Mutating a nanobody against a lambda recombination protein

The target was a lambda recombination protein from a viral metagenome, possibly a single domain of it: MKITKLDALFSRYVRLLADGRCGKCGKHVGYENLATAHFYGRIRHTVRWDIRNVVALCNPCHYWLDVNPLAKSSFMYEVLSKEEIRELNRIANLTTKDYPIDKEALVKKFREGIKRLWEE

The starting nanobody, numbered sequentially along its chain, was: QVQLVESGGGLVQSGDSLRLSCTASGRILGPTILGWYRQAPGKRRELVADIFGGGSPRYADSVKGRFTISRDNTKDTVYLQMNSLKPEDTAVYYCNAYRFAGYEDYWGKGTQVTVSS

This is the structural model for those sequences.
Amino acid sequence: MKITKLDALFSRYVRLLADGRCGKCGKHVGYENLATAHFYGRIRHTVRWDIRNVVALCNPCHYWLDVNPLAKSSFMYEVLSKEEIRELNRIANLTTKDYPIDKEALVKKFREGIKRLWEE
Amino acid sequence: QVQLVESGGGLVQSGDSLRLSCTASGRILGPTILGWYRQAPGKRRELVADIFGGGSPRYADSVKGRFTISRDNTKDTVYLQMNSLKPEDTAVYYCNAYRFAGYEDYWGKGTQVTVSS
């Protein structure tokens, strides 16, 4: 399974869940104008496809958080509970040997989720 | 467990106003879309209005100009002011909260609004 295919599928799923809204400014910009932003960077494969680790953002909000690390950290605490942040931090500091990622299970999960959201 | 409790429904005449309110019984953490949906007998549940943070509200075309959604900026409470009510507004109105982190969905039990001609 190519990582780029799983990334694309995950991003599609997250953007559909967002129903066209930016998770920071609240503007309804539409599905095509959302990006999937990661709290812990994509290099951390243990949390790369974890829905708690992402938020759909419009392009201006996404860029602002990318260039303002303190603002991004502050936003994370606004969006996630302390428990969610603690658990994400724990998992993000594991290797994929210690926290294996079943990419095929993720593909199935996201495809089924996308199908359900399209039927709404 | 979060529970949403609607109030303010009732039987009114065409042209009257009603104000619905919805309060969460528990804390909903993080940014949340708060909204109202309605379902008339034999019809699908449809969006009436929603609001995210202090952002722009969204309204169904059938209620634009007549209904106003608002939220208390200090609480997880949302209101729907319904003016110039019509018989076609007759439905069960459901409060909805959609938590943006983790994308969790919460629904109230609904409150009946009946508009007689």

All structures and effects on binding are computed estimates, untested by experiment.

The first candidate carried Y103→R in CDR3, where the tyrosine lay against target V14, L17, A18 and I51 and hydrogen-bonded to the backbone of A56. Predicted affinity decreased, and the starting design remained the current lead. No reliable binding arrangement emerged, probably because a charged side chain suits this nonpolar patch poorly.

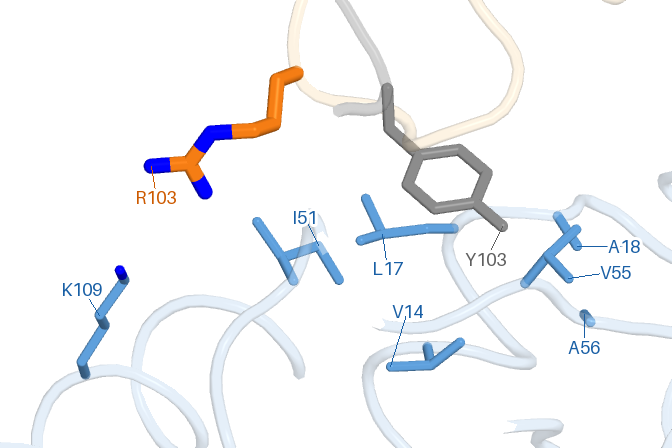
Y103→R near target V14, L17, A18 and I51, with the old side chain gray, the new one orange and target residues blue. In every panel, a dashed line is a polar contact in that particular model; the text counts only contacts that most of the models share.

R99→Y replaced a CDR3 arginine that formed a salt bridge with target E84. Predicted binding was weaker, and the nanobody could not be placed with confidence. Tyrosine has no positive charge to pair with the glutamate, a likely explanation.

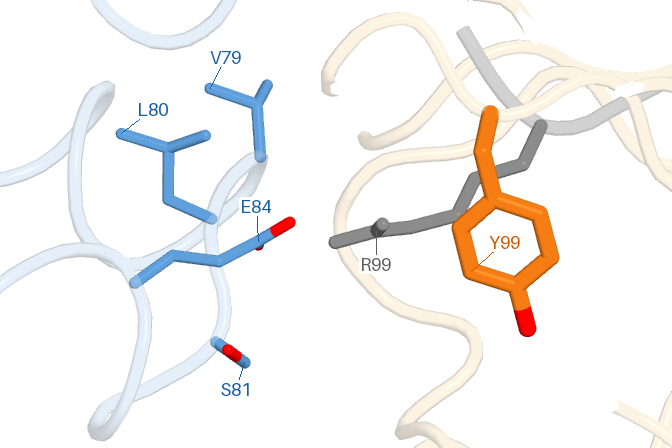
R99→Y near target V79, L80, S81 and E84.

R99→T put a small polar residue in place of the same partner of target E84. The modelled interface deteriorated, again leaving the placement uncertain. With both large and small neutral residues faring worse, the arginine's charge and reach seemed to matter.

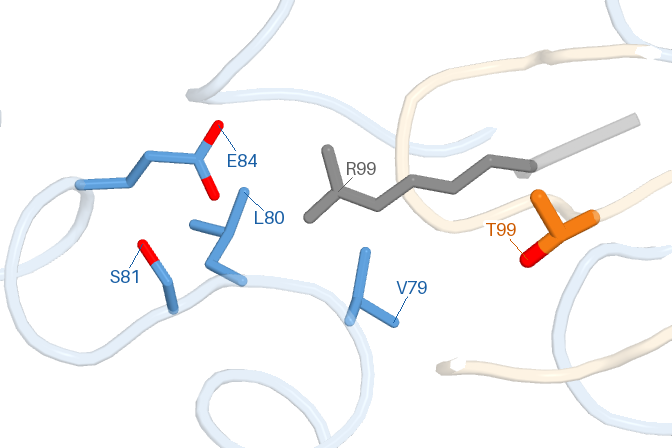
R99→T beside target S81 and E84.

F100→L altered a CDR3 ring that rested on target A18, C22, G23 and V55. Predicted affinity increased, making this the current lead. The leucine met target R21 and G23, while binder L29 reached target S81 and binder R99 hydrogen-bonded to the target's V79 backbone. Some contacts with target H28 and I51 disappeared, but the smaller side chain may have let the loops settle more comfortably.

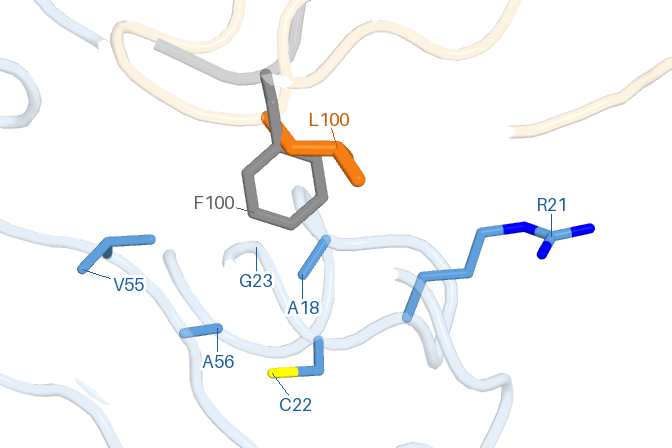
F100→L among target A18, R21, C22, G23 and V55.

The next candidate combined I33→V/Y103→F. In CDR1, I33 touched target R21, while Y103 covered target V14, L17 and A18 and bonded to the A56 backbone. The modelled interface improved, and both mutations were carried forward. V33 still touched R21, and F103 gave up the hydrogen bond but added target I51. Binder S56 also bonded to target R21 through the backbone. A ring without a hydroxyl plausibly suited the hydrophobic patch, though neither mutation was tested alone.

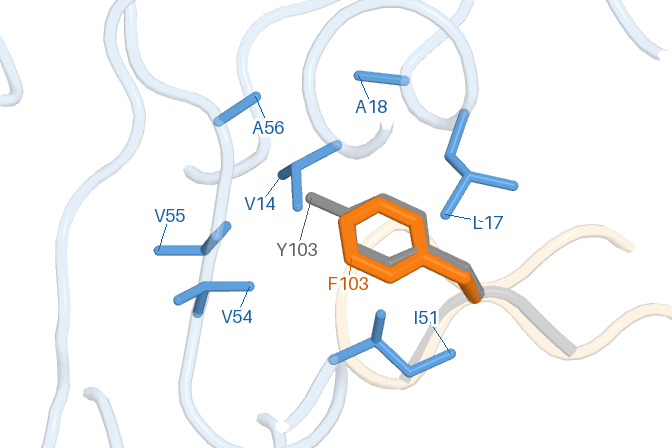
Y103→F near target V14, L17, A18, I51 and A56.

R58→H changed a CDR2 arginine that formed a salt bridge with target D19, packed and hydrogen-bonded with H28, and lay near the like-charged R21. Predicted binding was weaker than for the current lead. The histidine made no lasting contact, and binder S56 lost its bond to target R21. Shorter and mostly neutral, histidine probably could not replace the ion pair.

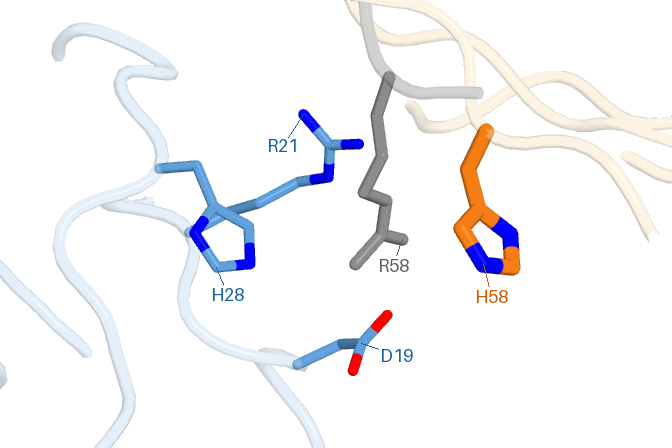
R58→H near target D19, R21 and H28.

R58→K/F103→L exchanged that same partner of target D19 and H28, along with the ring on target V14, L17, A18 and I51. Predicted affinity decreased sharply, and no dependable complex was obtained. Lysine keeps the charge but lacks arginine's flat, hydrogen-bonding head, and leucine covers less area than phenylalanine. Either could have been responsible.

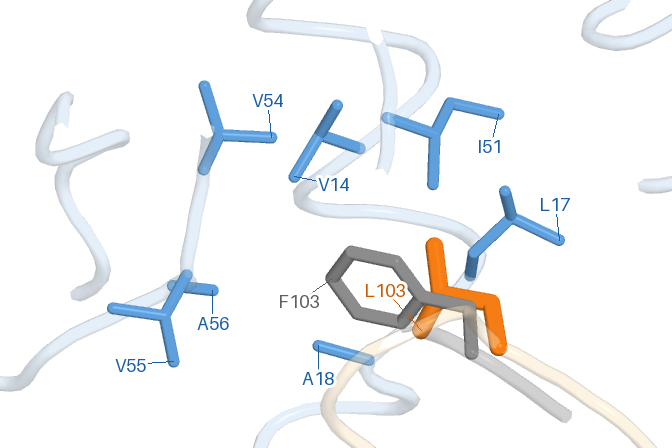
F103→L near target V14, L17, A18 and I51.

In G30→A/I51→F, the CDR1 glycine only grazed target E78 and V79, and the binder's CDR2 isoleucine grazed target R21. The modelled interface deteriorated. Neither new residue held a contact, binder S56 lost its bond to target R21, and binder R58 no longer packed against target H28. The added bulk may have disturbed the loops indirectly.

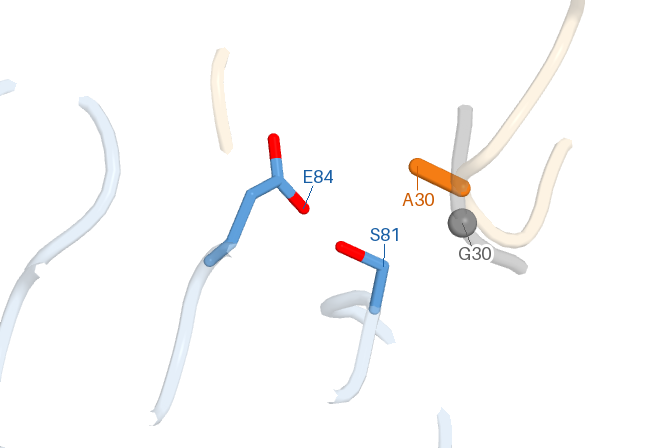
G30→A with target S81 and E84.

S56→G/Y98→D changed a CDR2 serine with a backbone hydrogen bond to target R21, and a CDR3 tyrosine that leaned on target L17 and bonded to its backbone. Predicted binding was much weaker, with no trustworthy placement. Aspartate is a poor neighbour for leucine, and glycine may have loosened CDR2, but their effects could not be separated.

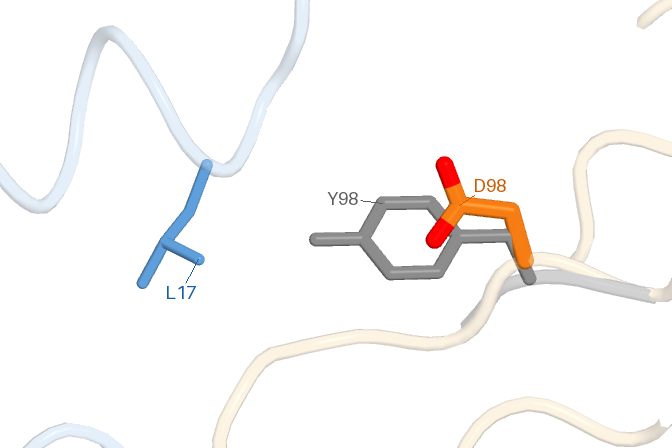
Y98→D beside target L17.

G30→R/D50→A involved the glycine at the edge of target E78 and V79, and a CDR2 aspartate that formed a salt bridge with target R21 while lying near D19. A large decrease in predicted affinity followed, and the binding arrangement was unresolved. Removing the ion pair, crowding CDR1, or both could explain it.

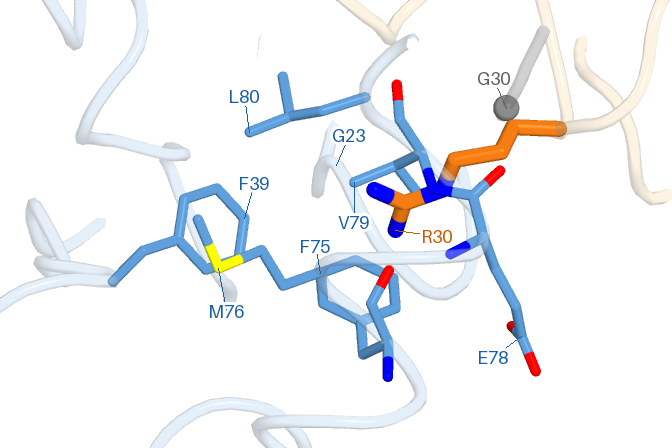
G30→R near target F75, E78, V79 and L80.

P31→S/A101→V replaced a CDR1 proline touching target G23 and V79, and a CDR3 alanine touching V79 alone. Predicted affinity increased greatly, and this candidate became the current lead. S31 hydrogen-bonded to the target's G23 backbone while staying against V79. V101 nestled among target F39, V55, V79 and L80, and binder L29 also reached V79 and L80. Valine appeared to fill a hydrophobic hollow, and serine supplied a donor that proline lacks, so both may have contributed.

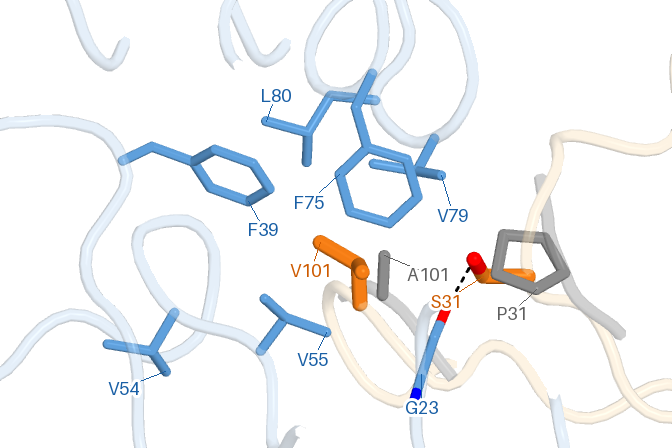
P31→S/A101→V with target G23, F39, V55, V79 and L80.

G30→T/F52→R came next. G30 now shared a backbone hydrogen bond with target E78, and F52 in CDR2 lay across target K24, C25 and G26. The modelled interface deteriorated markedly. R52 bonded to the target backbone at G23 and K24, but T30 merely brushed E78, and binder S31 and S56 lost their hydrogen bonds. Threonine may have distorted CDR1, or arginine may have sat badly by the target's positively charged loop.

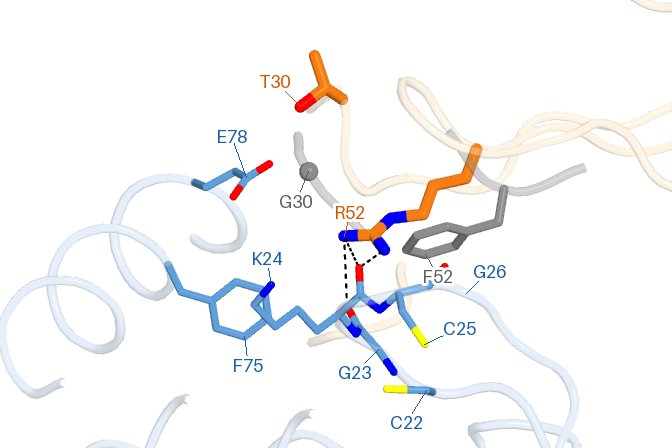
G30→T/F52→R near target G23, K24, C25, G26 and E78.

D50→K/F52→L reversed the charge paired with target R21 and trimmed the side chain over target K24, C25 and G26. Predicted binding was far weaker. The nanobody shifted, bringing K50 to the backbone of target R116 and L117, and L52 to target D19. Repulsion between lysine and R21 was a plausible cause, although the leucine's part was unknown.

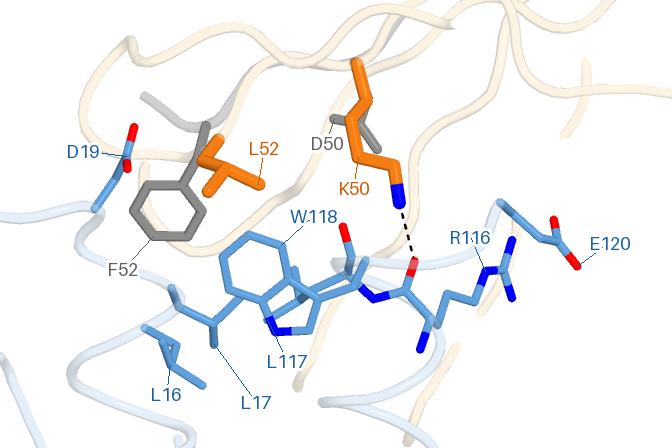
D50→K/F52→L with target D19, R116 and L117.

V101→M lengthened the residue seated among target F39, V55, V79 and L80. Predicted affinity decreased steeply. Of those partners, methionine kept only V55, and binder L29 lost target V79. The hollow seemed to need a compact shape as well as hydrophobicity.

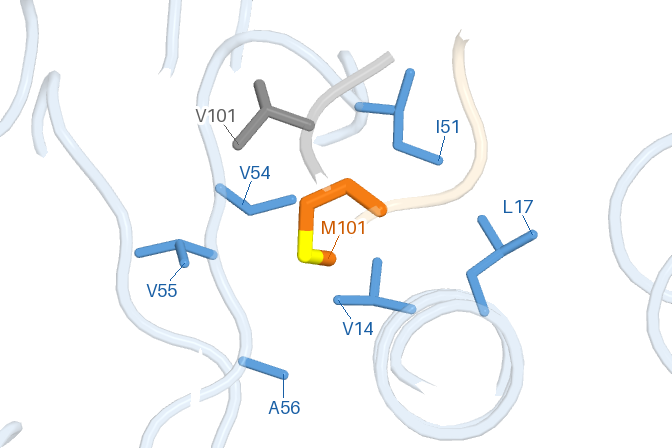
V101→M near target I51, V54 and V55.

D50→L/S56→H changed two partners of target R21, one held by a salt bridge and the other by a backbone hydrogen bond. The modelled interface deteriorated severely, and no convincing placement was found. Like the other replacements of D50, leucine removed the negative charge, which pointed to the salt bridge, although a second mutation was present each time.

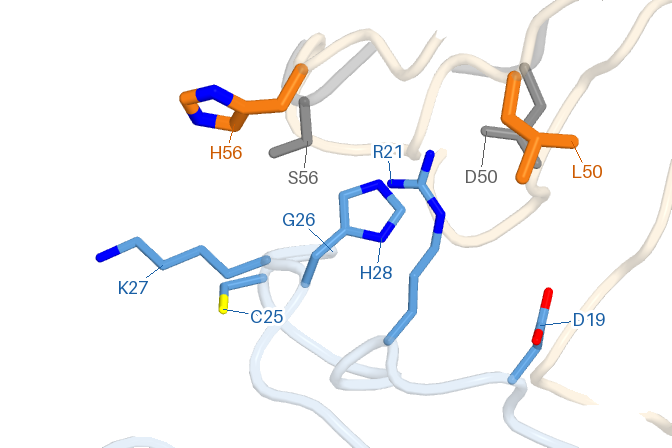
D50→L/S56→H near target D19, R21 and H28.

L100→T/F103→I altered the leucine against target A18, R21 and G23, and the ring against target V14, L17 and I51. Predicted binding was weaker. T100 scarcely reached G23, and I103 kept L17 and I51 but lost V14. Binder V33 and F52 gained contact with target R21, but this apparently did not offset the reduced hydrophobic cover from CDR3.

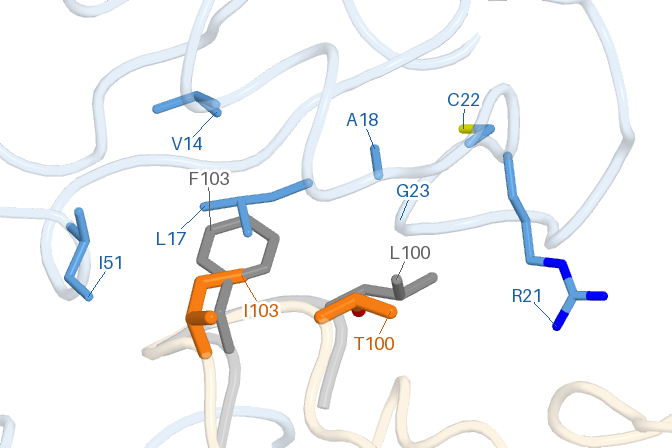
L100→T/F103→I among target V14, L17, A18, G23 and I51.

S56→T added a methyl group to the serine with the backbone bond to target R21. Predicted affinity was essentially unchanged, so the current lead stayed. T56 made a backbone bond to target H28 instead, and the surrounding packing rearranged, suggesting that the gains and losses balanced.

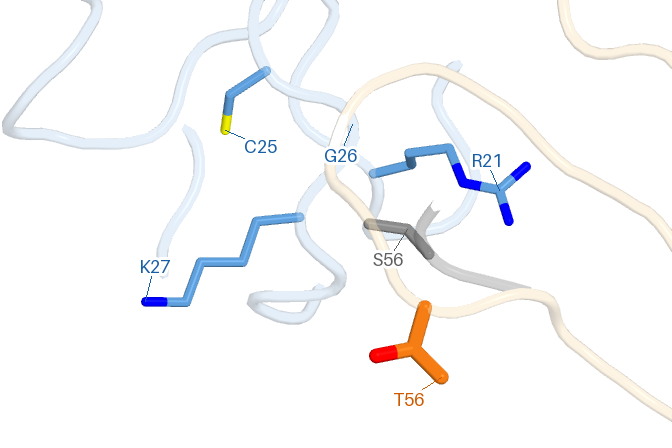
S56→T near target R21, C25, G26 and K27.

F52→G/G53→D removed the ring over target K24, C25 and G26 and added a charge at a CDR2 position with no stable contact. Predicted binding was about the same, and the mutations were not kept. G52 hardly touched target R21, and D53 found no steady partner. The contacts did not explain this tolerance, but the ring seemed dispensable in this pairing.

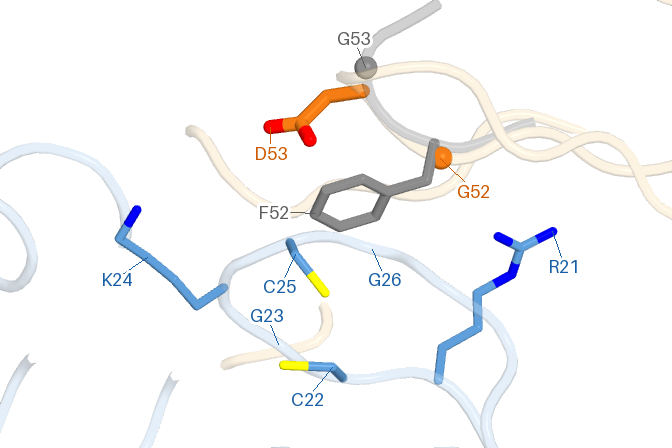
F52→G/G53→D near target R21, G23, K24, C25 and G26.

The best design overall was the P31→S/A101→V candidate, which also inherited I33→V, F100→L and Y103→F. Its interface was modelled with confidence, and its predicted binding was far stronger than that of the starting nanobody.

Its sequence was: QVQLVESGGGLVQSGDSLRLSCTASGRILGSTVLGWYRQAPGKRRELVADIFGGGSPRYADSVKGRFTISRDNTKDTVYLQMNSLKPEDTAVYYCNAYRLVGFEDYWGKGTQVTVSS

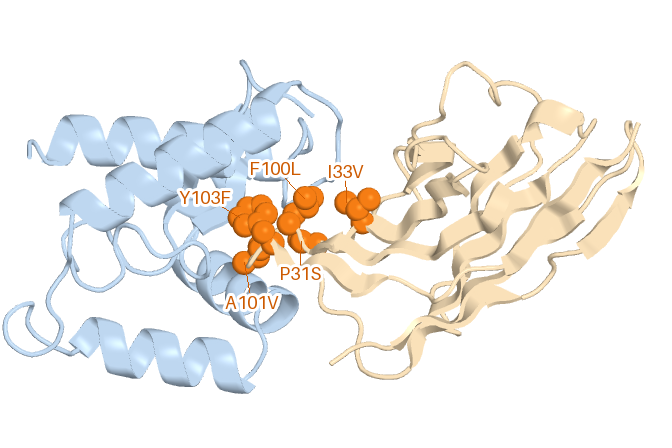
The final complex, with the target pale blue, the binder pale orange and the mutated side chains as orange spheres.

The predictions favored a well-fitted hydrophobic CDR3: a compact valine at binder position 101 among target F39, V55, V79 and L80, phenylalanine at 103 over target V14, L17 and I51, and leucine at 100 by target A18, R21 and G23. They also favored salt bridges from binder D50 to target R21, binder R58 to target D19 and binder R99 to target E84. Binder G30, S31 and Y98 added hydrogen bonds to the target backbone at E78, G23 and L17. Positions 52 and 56 tolerated some changes, but not every one tried.

The predictions argued against breaking those ion pairs, lengthening the side chain at 101 or putting a charge at 103. With less certainty, because the mutations came in pairs, they also disfavored replacing G30, making 98 acidic, making 100 small and polar, or giving up the ring at 103.